Biochemist: The target is a polyhydroxyalkanoic acid system protein from an unclassified Variovorax, possibly just one domain of it. The binder is a nanobody, numbered sequentially along its chain.

Target: MPAREIKEIDASKSKVAACLAGKLKETSYEVTTREDSVTLRSGAITLRVFDLEESTHGTLVTVYVASAFHITQSKNMLDECQAQLEGGK

Starting binder: QVQLVESGGGLVQAGGSLRLSCAASGFTSGINVMAWYRQAPGKEREWVAAIITGDGDTRYADSVKGRFTISRDNAKNTVYLQMNSLKPEDTAVYYCNVPKLISPDRRERYWGQGTQVTVSA

A model of the two together, with the target as the first chain:
Amino acid sequence: MPAREIKEIDASKSKVAACLAGKLKETSYEVTTREDSVTLRSGAITLRVFDLEESTHGTLVTVYVASAFHITQSKNMLDECQAQLEGGK
Amino acid sequence: QVQLVESGGGLVQAGGSLRLSCAASGFTSGINVMAWYRQAPGKEREWVAAIITGDGDTRYADSVKGRFTISRDNAKNTVYLQMNSLKPEDTAVYYCNVPKLISPDRRERYWGQGTQVTVSA
Repeated sequence: MPAREIKEIDASKSKVAACLAGKLKETSYEVTTREDSVTLRSGAITLRVFDLEESTHGTLVTVYVASAFHITQSKNMLDECQAQLEGGK
Repeated sequence: QVQLVESGGGLVQAGGSLRLSCAASGFTSGINVMAWYRQAPGKEREWVAAIITGDGDTRYADSVKGRFTISRDNAKNTVYLQMNSLKPEDTAVYYCNVPKLISPDRRERYWGQGTQVTVSA
């Protein structure tokens, strides 16, 4: 599964993971949060993975999606989490 | 067999410019993200820049924004890093990277051998 998006967010891995997981939990799919990832699944099928890596200026997020239909939604989620976490709001 | 080959490093004075290249081969599923990292002596490897090859969107670390430009040759799996206004703190080995997920629990990042950039005061 190749990466489809990458973005640095100026916040800790745990805060970025919590933001992404919170948005994904609004779906009916399973969300698994680990130290270095947030995963969206439908049963045994992995739909999306947000890979989290510490960077000098926060967290580098790499997005893997099973379907091209979800690329735009995933980009929007990252932009929303960036705005929430970096904007001081 | 997957290969990433960096080139274009060298010694340059502060304020100077260099252009790095990364040629990728052996990827069967295509490449959608290519990134540059760097590692200075005694420090952890840090992300520098990335390009999303489908739409050409670029991403930069704050420390290089406005000075470095990542670009891609559309006819090849080759990316470039144009480094302008170089500073001594840019001294590092620069690595090309292609992120790929092998399984939900296993990530594999493809790395090159690196190219040395040395910026003298």

Where is the site?

Structural biologist: It spans the target's N-terminal stretch, M1 to E8, and a strand surface that includes V49, D51, E53, T62 and Y64. All structures and binding changes here are computed, not observed. Each variant is compared with the reference, the best design so far.

Biochemist: Help me understand how P99N with D105N, both in the binder's CDR3, affects recognition.

Structural biologist: Predicted recognition is essentially unchanged. P99 packs against target A3 and T62, whereas N99 only brushes the surface. N105 still touches target R34 but lacks the charge for a salt bridge, so that bridge seems dispensable. The starting design remains the reference.

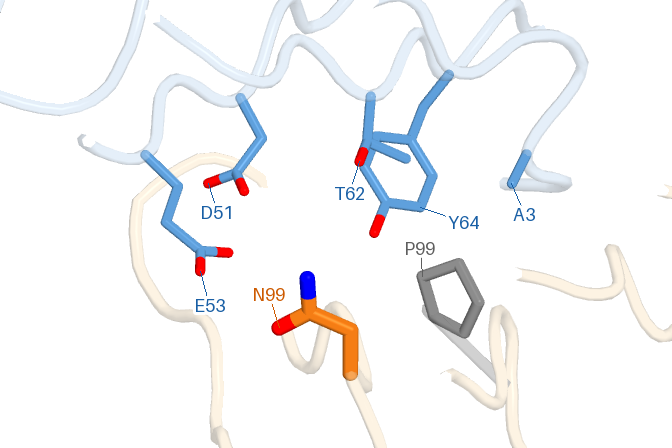
P99N near target A3, D51, E53, T62 and Y64, with the old side chain gray, the new one orange and target residues blue. Only one of the repeated predictions is pictured each time, with dashes for its possible hydrogen bonds; only those that persist from model to model count as bonds in the text.

Biochemist: Could I52L in CDR2, together with P99I, boost binding?

Structural biologist: Yes, predicted binding improves. I52 rests on target E5, while L52 lies along A3, R4, E5 and I6. I99 gives up proline's packing and just grazes target Y64, which binder N32 now reaches too. Leucine's wider coverage may help, though neither swap is isolated. This becomes the reference.

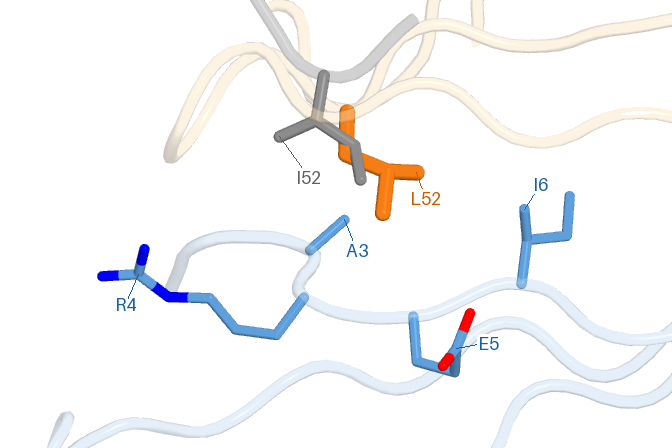
I52L beside target A3 to I6, with the old binder laid onto the new pose.

Biochemist: Does N32L in CDR1, with L101M in CDR3, leave affinity intact?

Structural biologist: Predicted affinity actually increases. L32 loses asparagine's hydrogen bond to the target M1 backbone but stays against Y64, whose aromatic ring plausibly suits a nonpolar neighbour. M101 makes less contact than leucine did. Meanwhile, binder D105 trades target R34 for a hydrogen bond to T46, and binder R107 gains packing on Y64. Both swaps enter the reference.

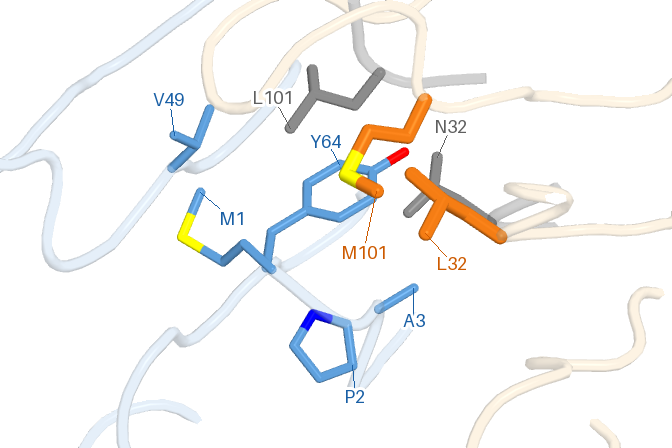
N32L and L101M among target M1, P2, A3, V49 and Y64.

Biochemist: What do D105E and R109T, in CDR3, do to recognition?

Structural biologist: Recognition suffers in the prediction. E105 keeps the hydrogen bond to target T46 and adds packing there. T109, short and neutral, loses arginine's salt bridge to target E53, which seems the likelier cost. The reference stays.

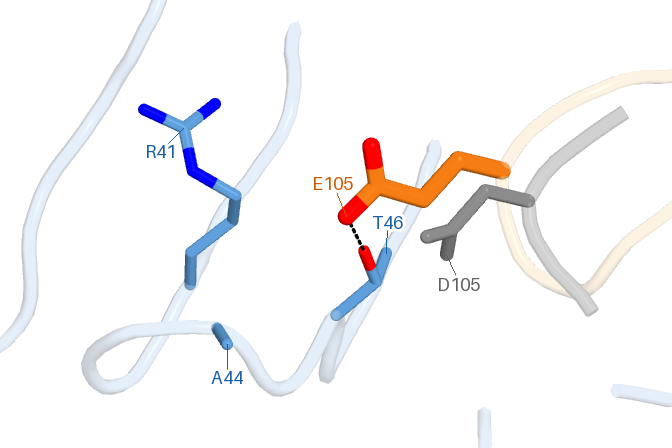
D105E near target R41, A44 and T46.

Biochemist: Could L52V with R107T strengthen binding?

Structural biologist: No, predicted binding falls sharply, and no reliable pose emerges. Valine is shorter than the leucine covering target A3 to E5, and threonine cannot reproduce R107's salt bridge to target D51. Either could be responsible.

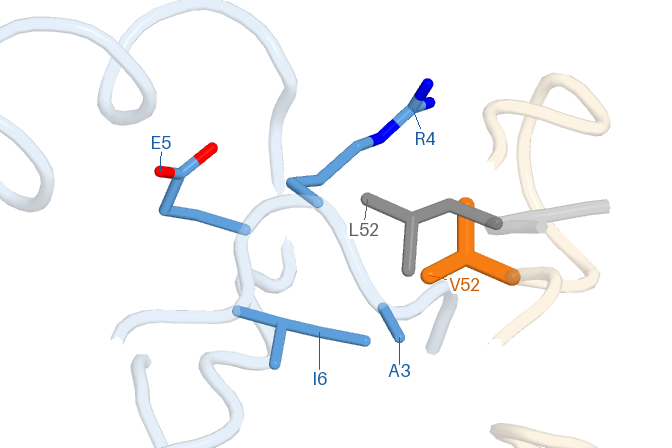
L52V beside target A3, R4, E5 and I6.

Biochemist: Does affinity survive L32V, M101L and R109S?

Structural biologist: No, predicted affinity drops. V32 still meets target Y64, and L101 packs more fully on M1 than methionine does. S109 has no steady contact, so the missing bridge to target E53 is again a suspect.

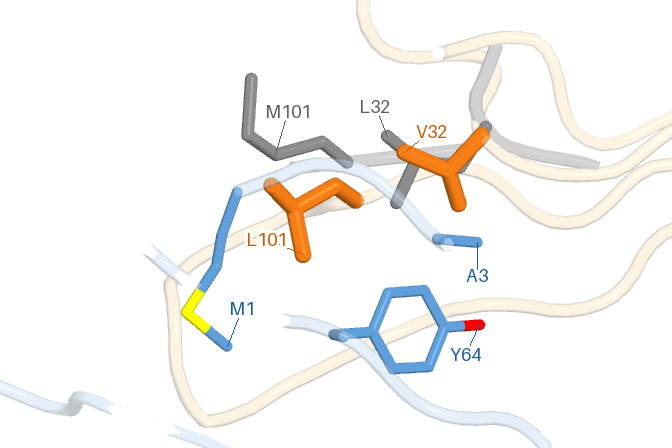
L32V and M101L near target M1, A3 and Y64.

Biochemist: How does recognition respond to L52G with D105E?

Structural biologist: It suffers badly in the prediction, with no dependable pose. Glycine removes the side chain lying on target A3 to E5 and may loosen the loop. The earlier E105 variant still held a pose, which points toward position 52.

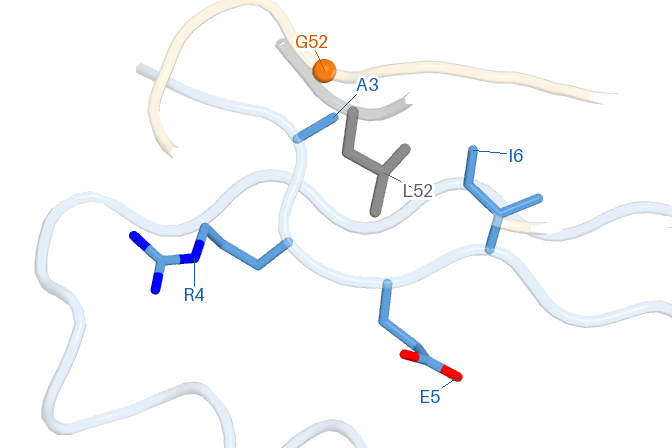
L52G beside target A3, R4, E5 and I6.

Biochemist: Could L32F, plus D55N in CDR2, improve binding?

Structural biologist: No, predicted binding is much weaker. F32 adds packing on target M1 and P2 while keeping Y64. But D55 forms a salt bridge with target R4 in the reference, and neutral N55 merely skims it. The lost charge may outweigh the added packing, or the ring may fit poorly.

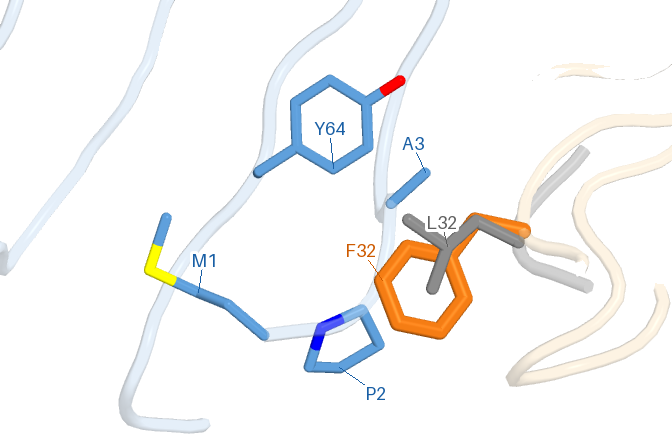
L32F among target M1, P2, A3 and Y64.

Biochemist: Is affinity preserved with R59L in CDR2, plus I99L and D105Q?

Structural biologist: No, predicted affinity drops steeply, and the pose is uncertain. R59 packs on target E5 and I6 and forms a salt bridge with E5, which leucine cannot make. I99 only grazes target Y64, and D105 hydrogen-bonds to T46. I suspect the arginine, but the swaps cannot be separated.

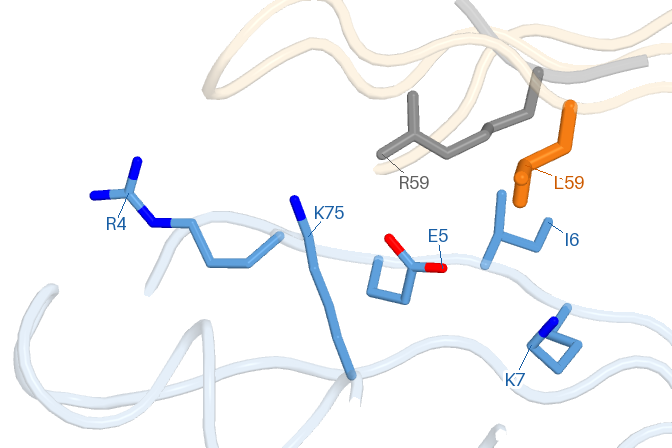
R59L near target R4, E5, I6, K7 and K75.

Biochemist: What is the effect of L32T and V33I, in CDR1, on recognition?

Structural biologist: Predicted recognition looks about the same. T32 keeps target Y64, and its hydroxyl bonds to the A3 backbone. I33 packs on target A3 and T62, which valine scarcely reaches. The extra contacts bring no clear gain, so the reference stands.

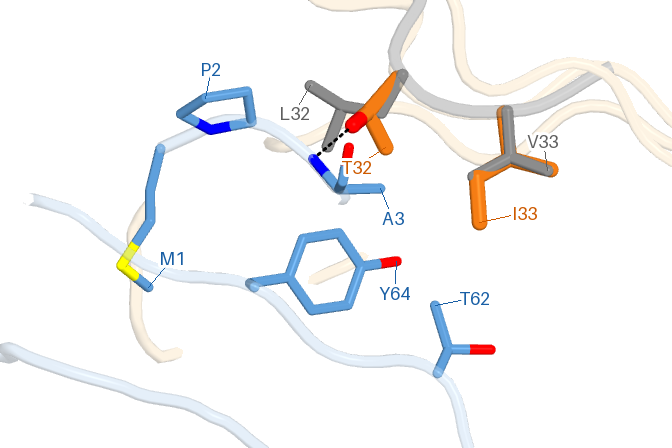
L32T and V33I among target M1, P2, A3, T62 and Y64.

Biochemist: Might R107S with R109Q boost binding?

Structural biologist: No, predicted binding falls heavily, without a trustworthy pose. These arginines pair with target D51 and E53 respectively, and R107 also lies against Y64. Neutral replacements presumably leave that acidic patch without partners.

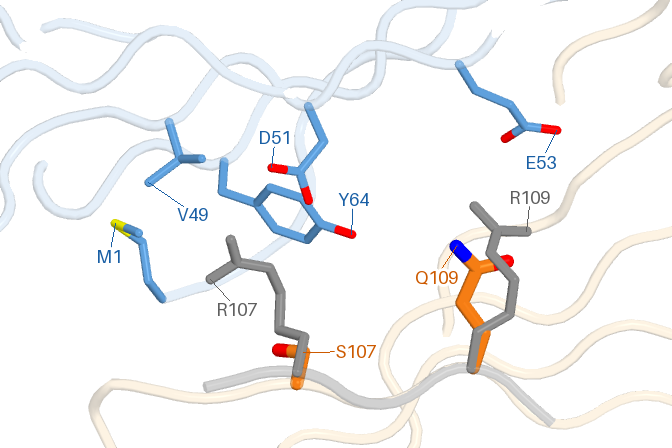
R107S and R109Q laid onto the earlier pose, near target M1, V49, D51, E53 and Y64.

Biochemist: Do V33Q, R59M and R109H leave affinity intact?

Structural biologist: No, predicted affinity is far lower, and the binder finds no convincing placement. V33 touches the target only lightly, but the arginines bridge to target E5 and E53. Methionine is neutral and histidine mostly so, which probably sacrifices both pairings.

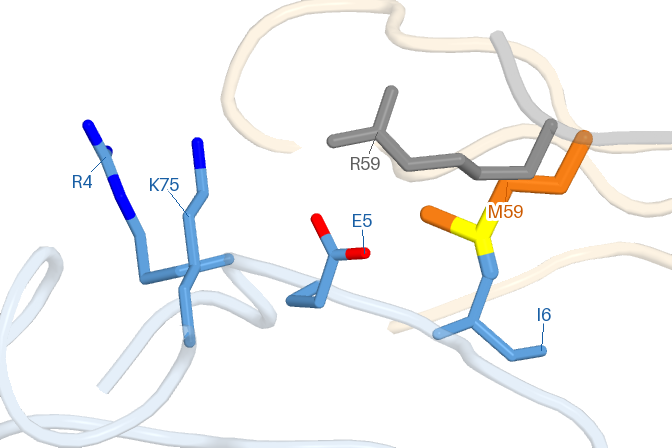
R59M near target R4, E5, I6 and K75.

Biochemist: Help me understand what R59S with D105N does to recognition.

Structural biologist: Predicted recognition suffers. S59 hydrogen-bonds to the target I6 backbone but loses arginine's packing and its bridge to E5. N105 keeps the bond to target T46. Binder D57 gains a salt bridge to target K75, which R59's like charge no longer approaches, but that apparently fails to compensate.

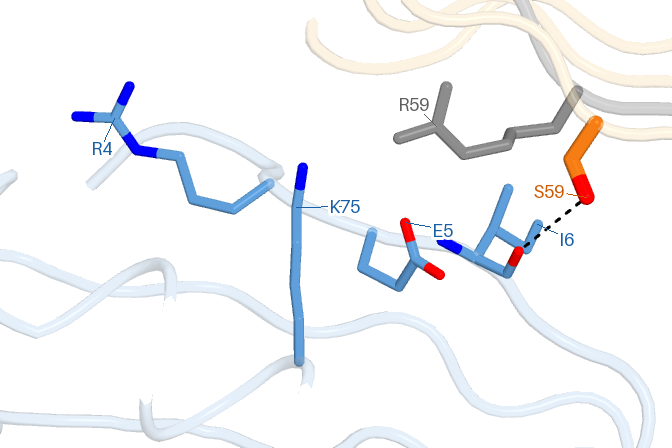
R59S near target R4, E5, I6 and K75.

Biochemist: Could L52Q with R59K enhance binding?

Structural biologist: No, predicted binding is far weaker, with no reliable pose. Glutamine puts a polar group where leucine packs along target A3 to E5. Lysine keeps the charge that pairs with target E5 but lacks arginine's broad hydrogen-bonding head. Charge alone does not rescue this combination.

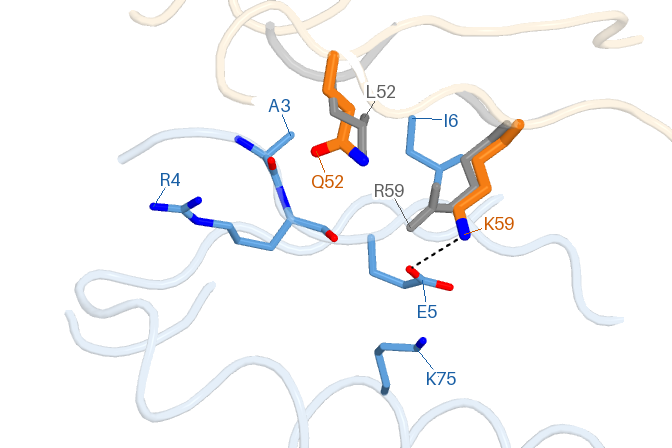
L52Q and R59K near target A3 to I6 and K75.

Biochemist: Does affinity hold with L32V and I99L?

Structural biologist: No, predicted affinity drops. V32 still packs on target Y64, and L99 grazes it as isoleucine does. Elsewhere, binder A50 loses target I6 while binder V33 gains it. The contacts don't explain this decline well.

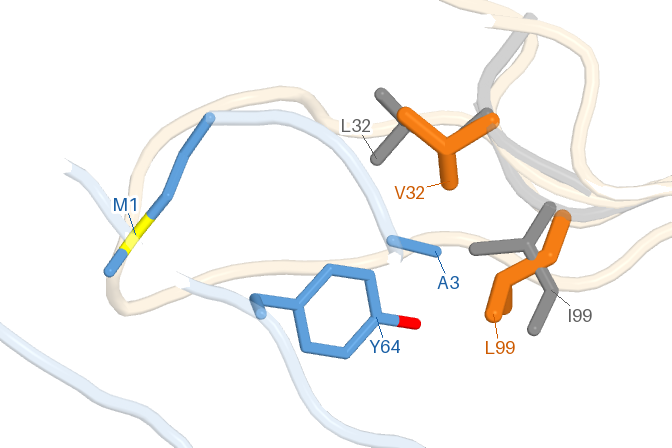
L32V and I99L near target M1, A3 and Y64.

Biochemist: How do G54A and D55E in CDR2, with M101A, affect recognition?

Structural biologist: Predicted recognition improves. A54 lightly touches target P2 to R4, where glycine has no steady contact. E55 keeps the salt bridge to target R4 with a longer side chain. A101 gives up a faint contact with target M1, suggesting that bulk is unnecessary there. No swap earns the credit alone, and all three enter the reference.

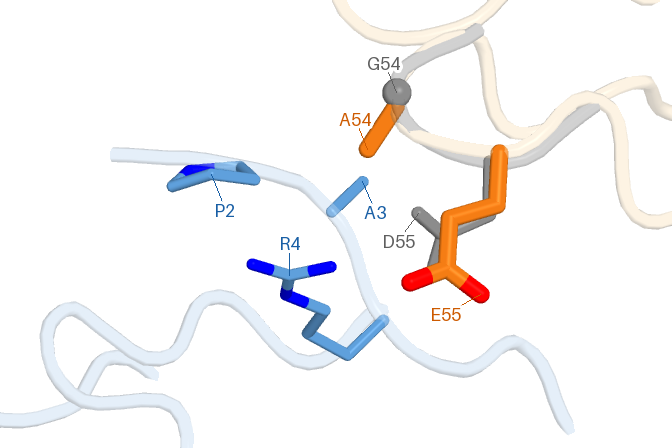
D55E and G54A beside target P2, A3 and R4.

Biochemist: Could L52Y with R107S boost binding?

Structural biologist: No, predicted binding drops sharply, and the pose becomes unreliable. Tyrosine may be too bulky for leucine's place along target A3 to E5. Serine can match neither R107's bridge to target D51 nor its packing on V49 and Y64.

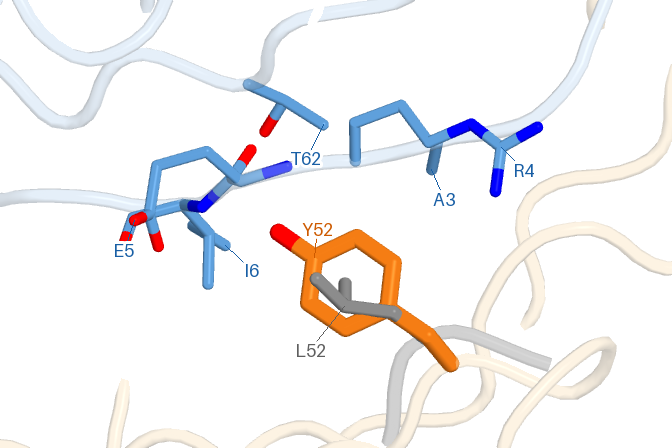
L52Y laid onto the earlier pose, near target A3 to I6 and T62.

Biochemist: Do L32D and D105G leave affinity intact?

Structural biologist: No, predicted affinity drops. D32 still touches target Y64, but places a charge against its ring. In this reference, D105 has a salt bridge to target R41 as well as its bond to T46, and glycine loses both. Binder R107 also slips off target V49. Either swap could contribute.

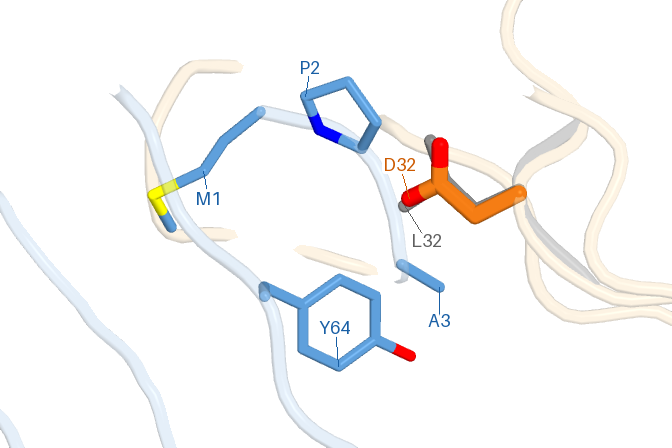
L32D near target M1, P2, A3 and Y64.

Biochemist: Which design is best overall?

Structural biologist: The one carrying N32L, I52L, G54A, D55E, P99I and L101A, the last reached by way of methionine. Its predicted binding is far better than the starting design's, and its modelled interface is confident.

Final binder: QVQLVESGGGLVQAGGSLRLSCAASGFTSGILVMAWYRQAPGKEREWVAAILTAEGDTRYADSVKGRFTISRDNAKNTVYLQMNSLKPEDTAVYYCNVIKAISPDRRERYWGQGTQVTVSA

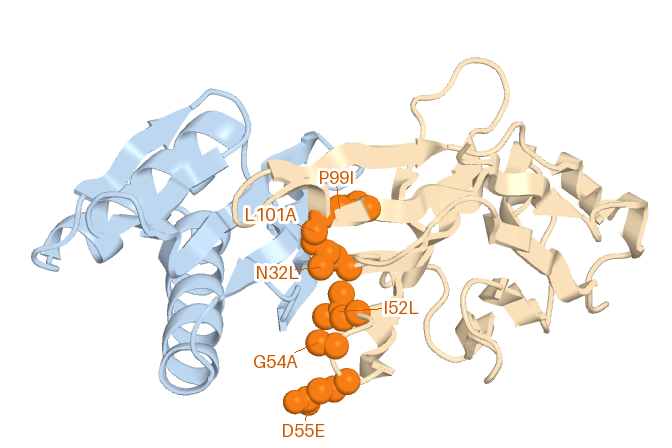
The final complex, with the target pale blue, the binder pale orange and side chains that differ from the start as orange spheres.

Biochemist: What does this target want from a binder?

Structural biologist: The predictions favor matched charges around well-fitted nonpolar packing. Binder arginines at 59, 107 and 109 pair with target E5, D51 and E53. An acid at binder 55 meets target R4, and aspartate at 105 engages R41 and T46, although its role is less certain.

For packing, they favor leucine at binder 52 along target A3 to E5, and leucine at 32 against Y64, where threonine is tolerated alongside V33I. In the framework, binder W47 covers target I6, E8 and L60, and Y37 hydrogen-bonds to E53, though neither is varied. Binder 101 can be small.

Avoid replacing those arginines, neutralising 55, or exchanging L52 for something smaller, polar or aromatic. Every such variant is predicted to bind worse, though each carries other swaps too. Extra contacts alone are no guarantee of better predicted binding.